The target is a bacterial antibiotic biosynthesis monooxygenase, and the binder is a nanobody. Its site is mainly a stretch of helix and the loop that follows, where hydrophobic side chains lie among charged and polar ones.

Target sequence: MSLKVLIKRKVPPAMRDEIMNLIKELRSRATVQTGYITGETLQRLDEPDEFLVISSWQNLDDWNKWMNSAIRTEIRQRIEILAGAKESYEVYYHPGPASATLSGFKGWEGG

Starting nanobody: EVQLVESGGGVVQPGGSLRLSCVASRINFSSAIMAWYRQTPGNQRDWLATIFSNGRTIYADSVKGRFTVSRDNAKNTVYLQMNSLRPEDTALYYCRDHKNNYWGQGTLVTVSS

Modelled complex:
Amino acid sequence: MSLKVLIKRKVPPAMRDEIMNLIKELRSRATVQTGYITGETLQRLDEPDEFLVISSWQNLDDWNKWMNSAIRTEIRQRIEILAGAKESYEVYYHPGPASATLSGFKGWEGG
Amino acid sequence: EVQLVESGGGVVQPGGSLRLSCVASRINFSSAIMAWYRQTPGNQRDWLATIFSNGRTIYADSVKGRFTVSRDNAKNTVYLQMNSLRPEDTALYYCRDHKNNYWGQGTLVTVSS
Repeated sequence: MSLKVLIKRKVPPAMRDEIMNLIKELRSRATVQTGYITGETLQRLDEPDEFLVISSWQNLDDWNKWMNSAIRTEIRQRIEILAGAKESYEVYYHPGPASATLSGFKGWEGG
Repeated sequence: EVQLVESGGGVVQPGGSLRLSCVASRINFSSAIMAWYRQTPGNQRDWLATIFSNGRTIYADSVKGRFTVSRDNAKNTVYLQMNSLRPEDTALYYCRDHKNNYWGQGTLVTVSS
């Protein structure tokens, strides 16, 4: 069951170039991970310091392996320090008439 | 190489205060962006605050208004003043800079009644 992962980040103007380089590195490393499908980076129109990454993954296990990897964690912490803010996540899947409940969705909350 | 030594942790009652210190060596401290993190067992380190080289500060919502970060460049030291402490603030506290992937031993803060 494929997933959409929405990642929101604050990207203040003073640190924008450095944070954007780190976001580009995250995407570059994500594209070679098992289960990665696609991704895009968007900037919020009415709050231009807020960026949204939308990525697609083949399944929850592959997302969780990437989410919890040492390299992702290292880059995320550098972004947190520069941004002065944590990232937030939401994980979505396509609705169905009798959709099974996905276990393990708790991995991004409170991050 | 880079060394970060946290201190000032201890046991305190709810509502109490502590001041943590972090002495940094072998970095260009005056240009460094410094941060405080905390960690509870079984969880990743959680970002609390950043202090920029020009002295500007930003805080996580969970500690805003209760915690204050400051720096003394002459002493290569960053501080975390923690007020109105709560049991959920019990954790191992770490400092770091934004460039180096280095973690010290941390300093333990226990808030218990």

All structures and changes in binding described here were predicted by computer, and none was measured. Residues are numbered sequentially along each chain, without an antibody numbering scheme.

In the starting model, the target's I81 was surrounded by the nanobody's A35, Y37, T50, R96 and H98. The nanobody's framework also took part: W47 lay against the target's E80 and G84 to K86, while D46 formed a salt bridge with K86. This design served as the current lead at the outset.

The first candidate carried F52M in CDR2, where the phenylalanine rested against the target's M15. Predicted binding was greatly reduced, and no reliable pose emerged. Methionine is also hydrophobic, but its flexible chain may be a poor substitute for a broad, rigid ring.

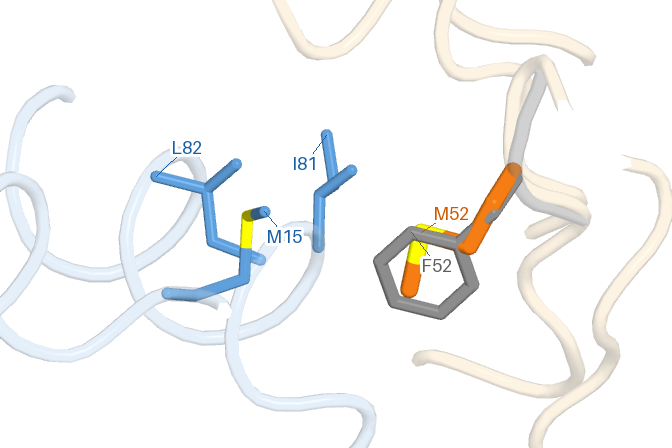
F52M laid onto the earlier pose near the target's M15, I81 and L82, with the old side chain gray, the new one orange and target residues blue. Each close-up shows one of several predicted models, with close polar atoms joined by dashes; some don't hold up in repeat predictions, and the text doesn't count them.

In CDR3, H98L replaced a histidine that lay against the target's I81 and L82. This candidate came out far behind in the prediction and could not be placed with confidence. Although leucine seems a natural partner for such hydrophobic neighbors, the flat shape or polar nitrogens of histidine may matter here.

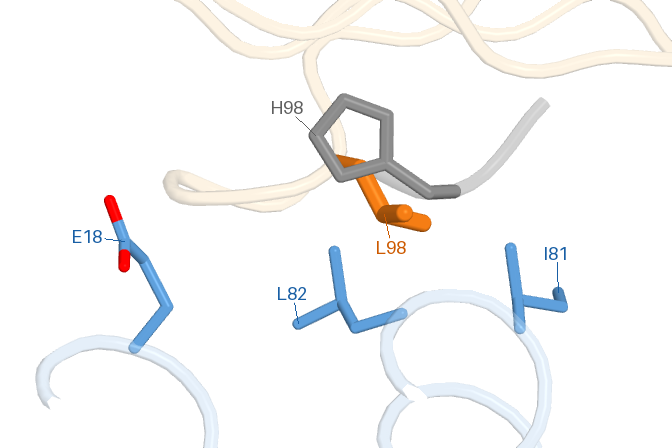
H98L near the target's E18, I81 and L82.

D97Y/N100S changed CDR3 at an aspartate that only grazed the target's I81 and an asparagine with no lasting target contact. Predicted binding was improved, and the pair became part of the current lead. Neither new residue touched the target consistently, so the contacts do not explain the gain. An effect on loop shape is possible, but neither mutation can be credited alone.

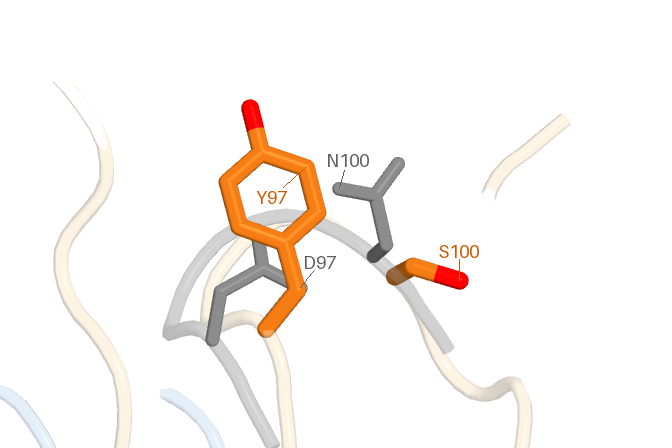
D97Y/N100S, with no target residue close enough to be drawn.

F52E put an acid in place of the nanobody ring that met the target's M15. The candidate fell behind in the prediction. Glutamate made no stable contact with the target, probably because a charged group offers little to a methionine side chain.

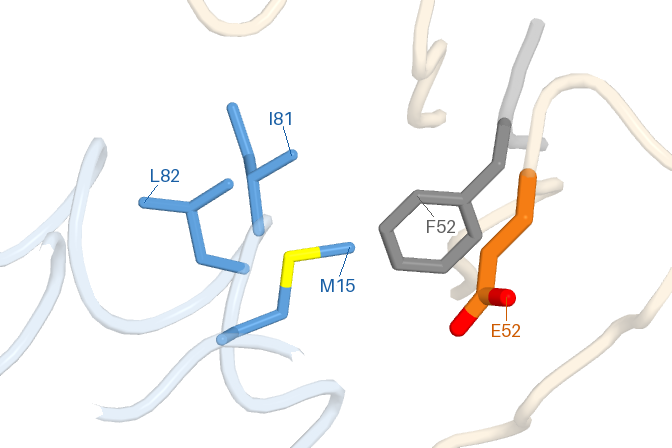
F52E near the target's M15, I81 and L82.

Next came H98M/N101Y in CDR3. The histidine had touched the target's I81 and L82, and the asparagine had packed against and hydrogen-bonded to E74. Predicted binding was sharply reduced, leaving no dependable pose. Losing the histidine may have been enough, given H98L, but the tyrosine's share cannot be separated out.

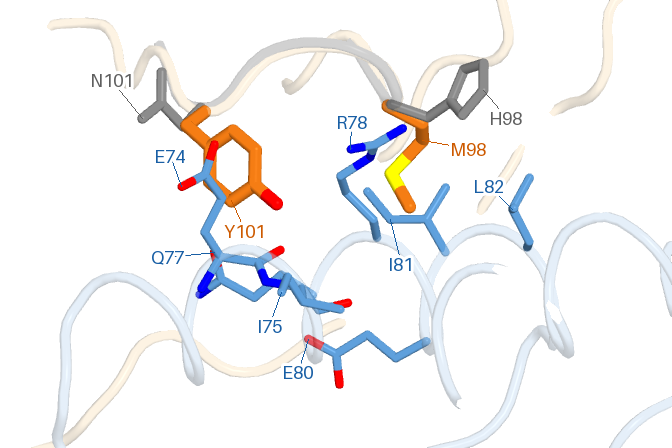
H98M/N101Y laid onto the earlier pose, with target residues including E74, R78, I81 and L82.

I58V shortened a CDR2 side chain that sat against the target's G84. It came out ahead in the prediction and was carried forward. Valine kept the same contact. Because glycine has no side chain, a partner packs directly on its backbone, and the smaller residue may have fitted there more comfortably.

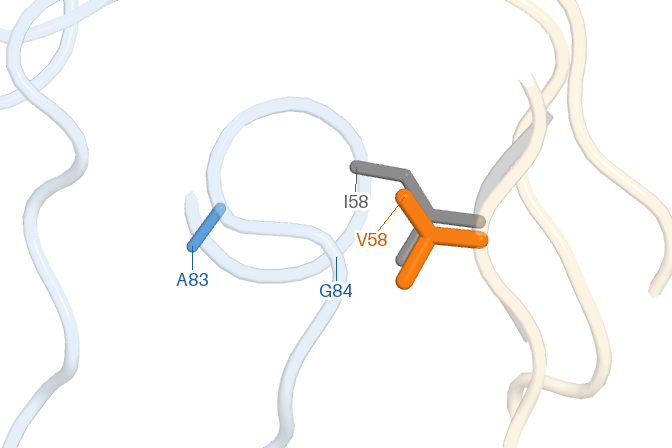
I58V beside the target's A83 and G84.

T50H altered a CDR2 threonine that both packed against the target's I81 and hydrogen-bonded to its backbone. A large reduction in predicted binding followed, and the model found no convincing pose. The larger ring probably could not reproduce the close fit of threonine's hydroxyl and methyl groups.

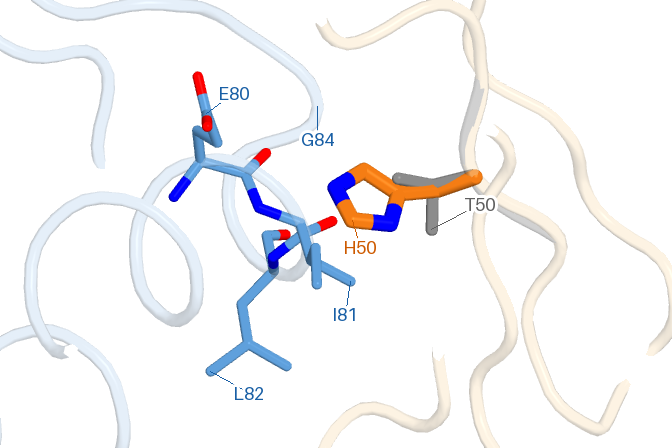
T50H laid onto the earlier pose near the target's E80, I81, L82 and G84.

In the current lead, R96 of CDR3 hydrogen-bonded to the target's Q77 and lay against I81. With R96F, predicted binding was reduced. Phenylalanine still touched I81 but made no bond to Q77, and the nanobody's N101 left the target's E74 to hydrogen-bond with R78. A rigid ring may have disturbed the way this loop sat on the helix.

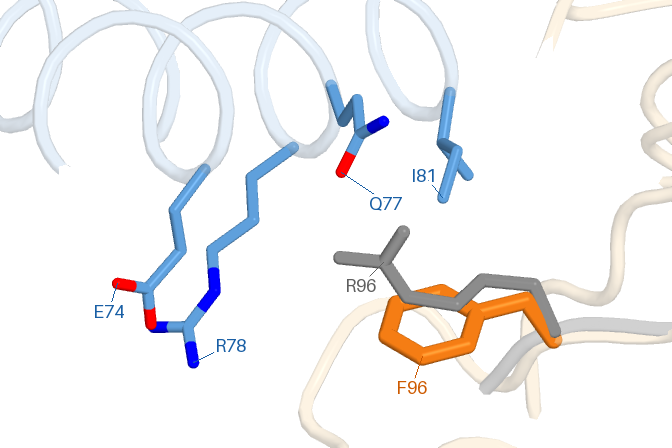
R96F near the target's E74, Q77, R78 and I81.

R96E reversed the charge of the same arginine, the partner of the target's Q77 and I81. This candidate finished far behind in the prediction, without a trustworthy pose. Repulsion from the target's nearby E74 is a plausible cause.

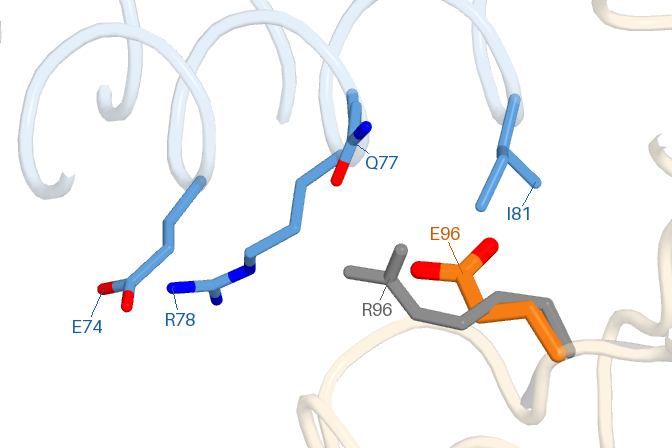
R96E laid onto the earlier pose near the target's E74, Q77, R78 and I81.

In CDR1, A35Y replaced an alanine in contact with the target's I81. Predicted binding was greatly reduced, and the placement of the nanobody became uncertain. Where a methyl group already reaches the target, there is probably no room for tyrosine.

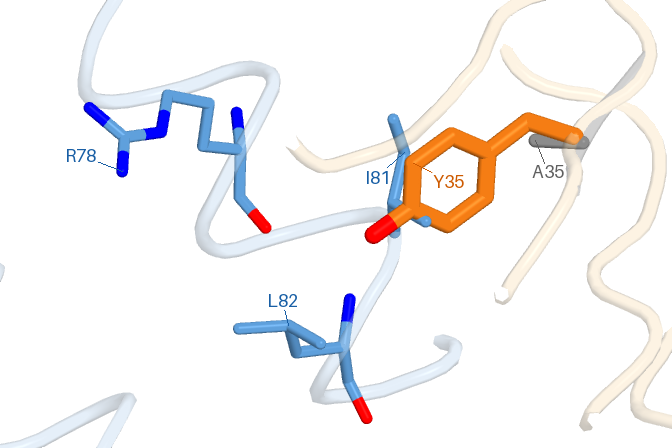
A35Y laid onto the earlier pose near the target's R78, I81 and L82.

R96T exchanged the arginine that reached the target's Q77 and I81 for a short, neutral residue. Predicted binding was essentially unchanged, and the current lead was kept. Threonine only brushed I81, and the nanobody's H98 lost its own contact with that residue. Neither a positive charge here nor the Q77 bond therefore seemed indispensable.

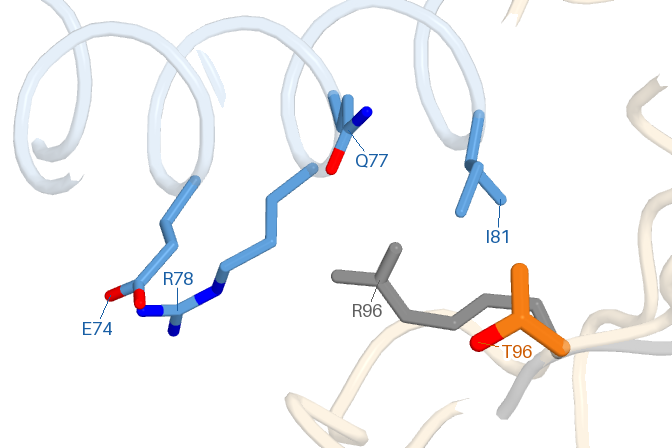
R96T near the target's E74, Q77, R78 and I81.

R96K offered a different basic side chain at this contact with the target's Q77 and I81. The candidate came out ahead in the prediction and became the current lead. Lysine packed against I81 without bonding to Q77. Its slimmer tip may have fitted more easily than arginine's while keeping a positive charge near the target's E74.

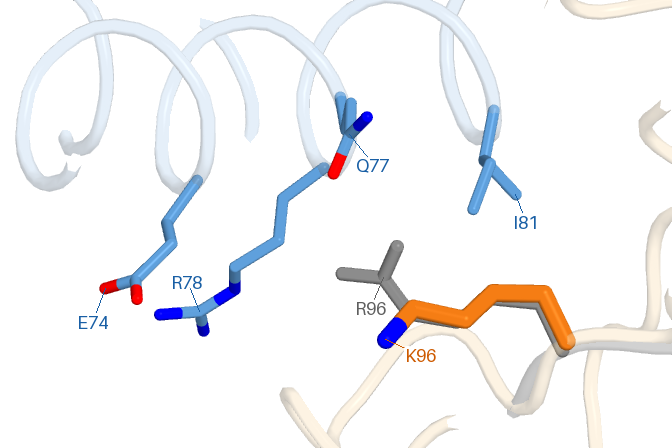
R96K near the target's E74, Q77, R78 and I81.

F52V placed a small, branched residue where the nanobody's phenylalanine met the target's M15. Predicted binding was reduced by a wide margin. Valine still touched M15, but the pose shifted. The nanobody's I33 and V58 now packed against the target's L82 and P12, respectively, and its R56 bonded to the backbone of the target's A14. Meanwhile, the nanobody's Y37 lost its hold on Q77 and its hydrogen bond to E80. The new contacts apparently did not make up for this loosened grip on the helix.

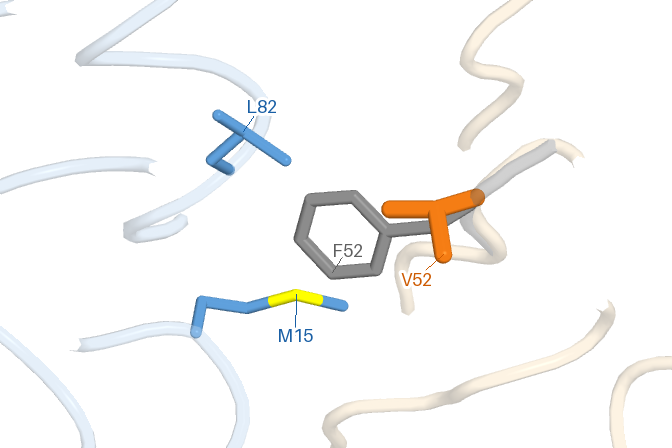
F52V near the target's M15 and L82, with the old binder laid onto the new pose.

T50I swapped the threonine that packed against and hydrogen-bonded to the target's I81 for a larger, nonpolar residue. It landed far behind in the prediction, with no well-defined pose. Isoleucine keeps threonine's branching but lacks its hydroxyl. Together with T50H, this suggests a need for small size, the backbone hydrogen bond, or both.

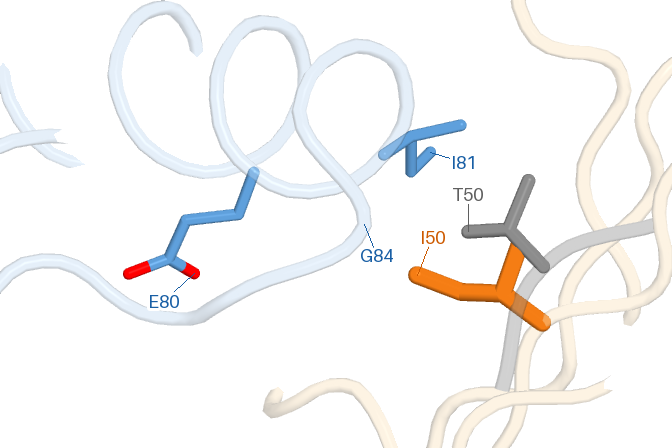
T50I near the target's E80, I81 and G84.

I33E changed a CDR1 isoleucine that only lightly touched the target's M15, I81 and L82. Predicted binding was severely reduced, and no credible pose was found. Even with so little direct contact, a charge at this position would probably be costly to bury beside that hydrophobic patch.

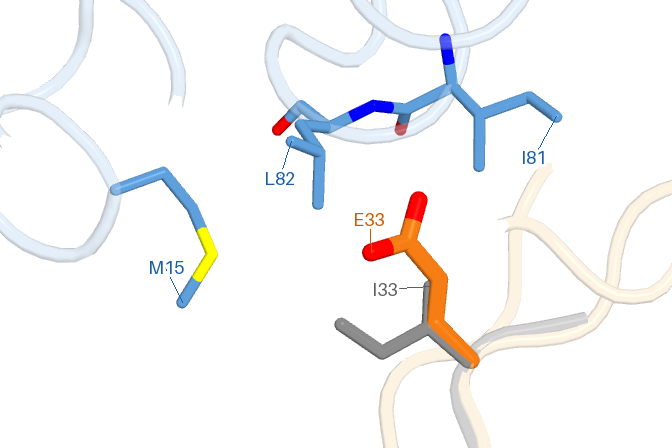
I33E laid onto the earlier pose near the target's M15, I81 and L82.

F52L substituted leucine for the nanobody ring resting on the target's M15. In the prediction it trailed the current lead. Leucine preserved the contact, as valine had, so merely reaching M15 did not seem sufficient. The size and flat face of phenylalanine may explain why it outperformed every replacement tried.

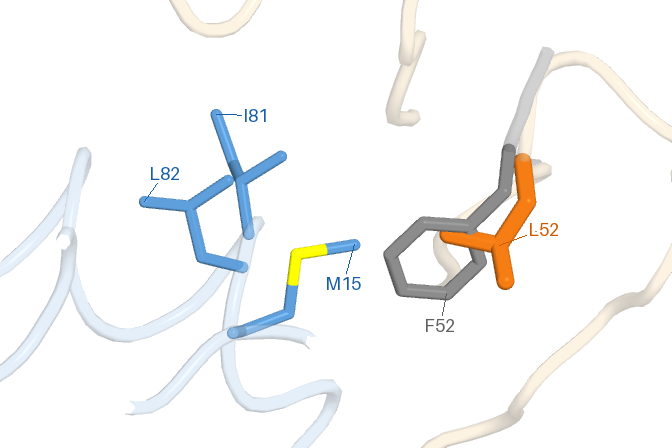
F52L near the target's M15, I81 and L82.

A35K introduced a long, charged side chain at the alanine touching the target's I81. Predicted binding was heavily reduced, and the model did not settle on a pose. As with tyrosine, crowding is the likely reason, perhaps compounded by burial of a charge.

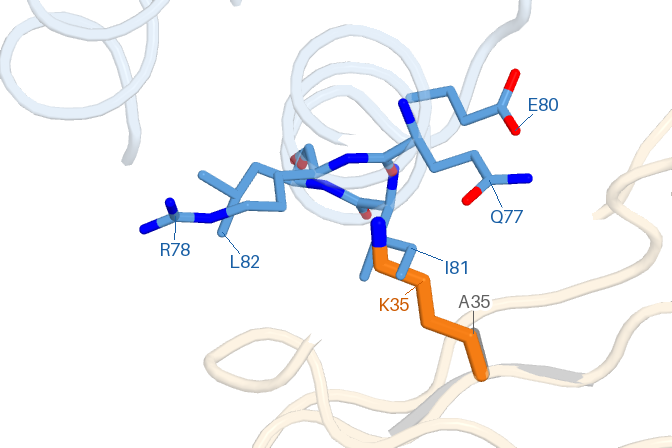
A35K laid onto the earlier pose near the target's Q77, R78, E80, I81 and L82.

The best design overall carried I58V/R96K/D97Y/N100S. It came out far ahead of the starting nanobody in the prediction, although its modelled interface was only moderately certain.

Final nanobody: EVQLVESGGGVVQPGGSLRLSCVASRINFSSAIMAWYRQTPGNQRDWLATIFSNGRTVYADSVKGRFTVSRDNAKNTVYLQMNSLRPEDTALYYCKYHKSNYWGQGTLVTVSS

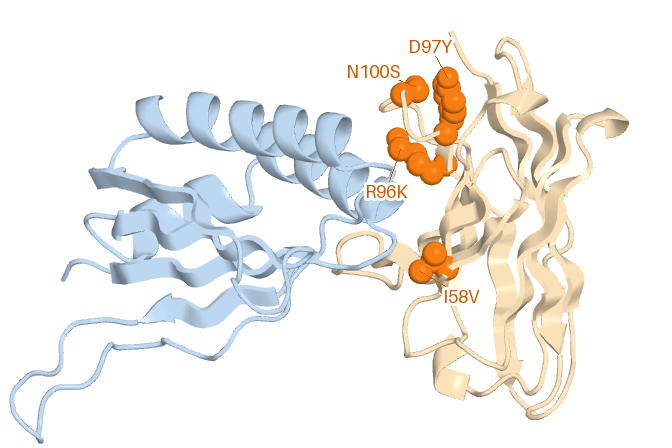
The whole final complex, with the target pale blue, the nanobody pale orange and side chains that differ from the start shown as orange spheres.

For this target, the predictions favor a close fit around its I81 and the neighboring L82 and M15. On the nanobody, that means a small alanine at 35, a compact hydrogen-bonding threonine at 50, an aromatic phenylalanine at 52, histidine at 98 and probably a hydrophobic residue at 33. Valine is preferred to isoleucine at 58, against the target's G84, and lysine did best at 96, where threonine was tolerated. Y97 and S100 are supported only as a pair.

The nanobody's Y37, Q44, D46 and W47 held the target from R76 to K86 in both the starting and final models, but they were never varied, and N101, opposite the target's E74, was never changed alone. The predictions argue against bulk at 35 or 50, acids at 33, 52 or 96, an aromatic ring at 96, and flexible or branched hydrophobic substitutes for the rings at 52 and 98.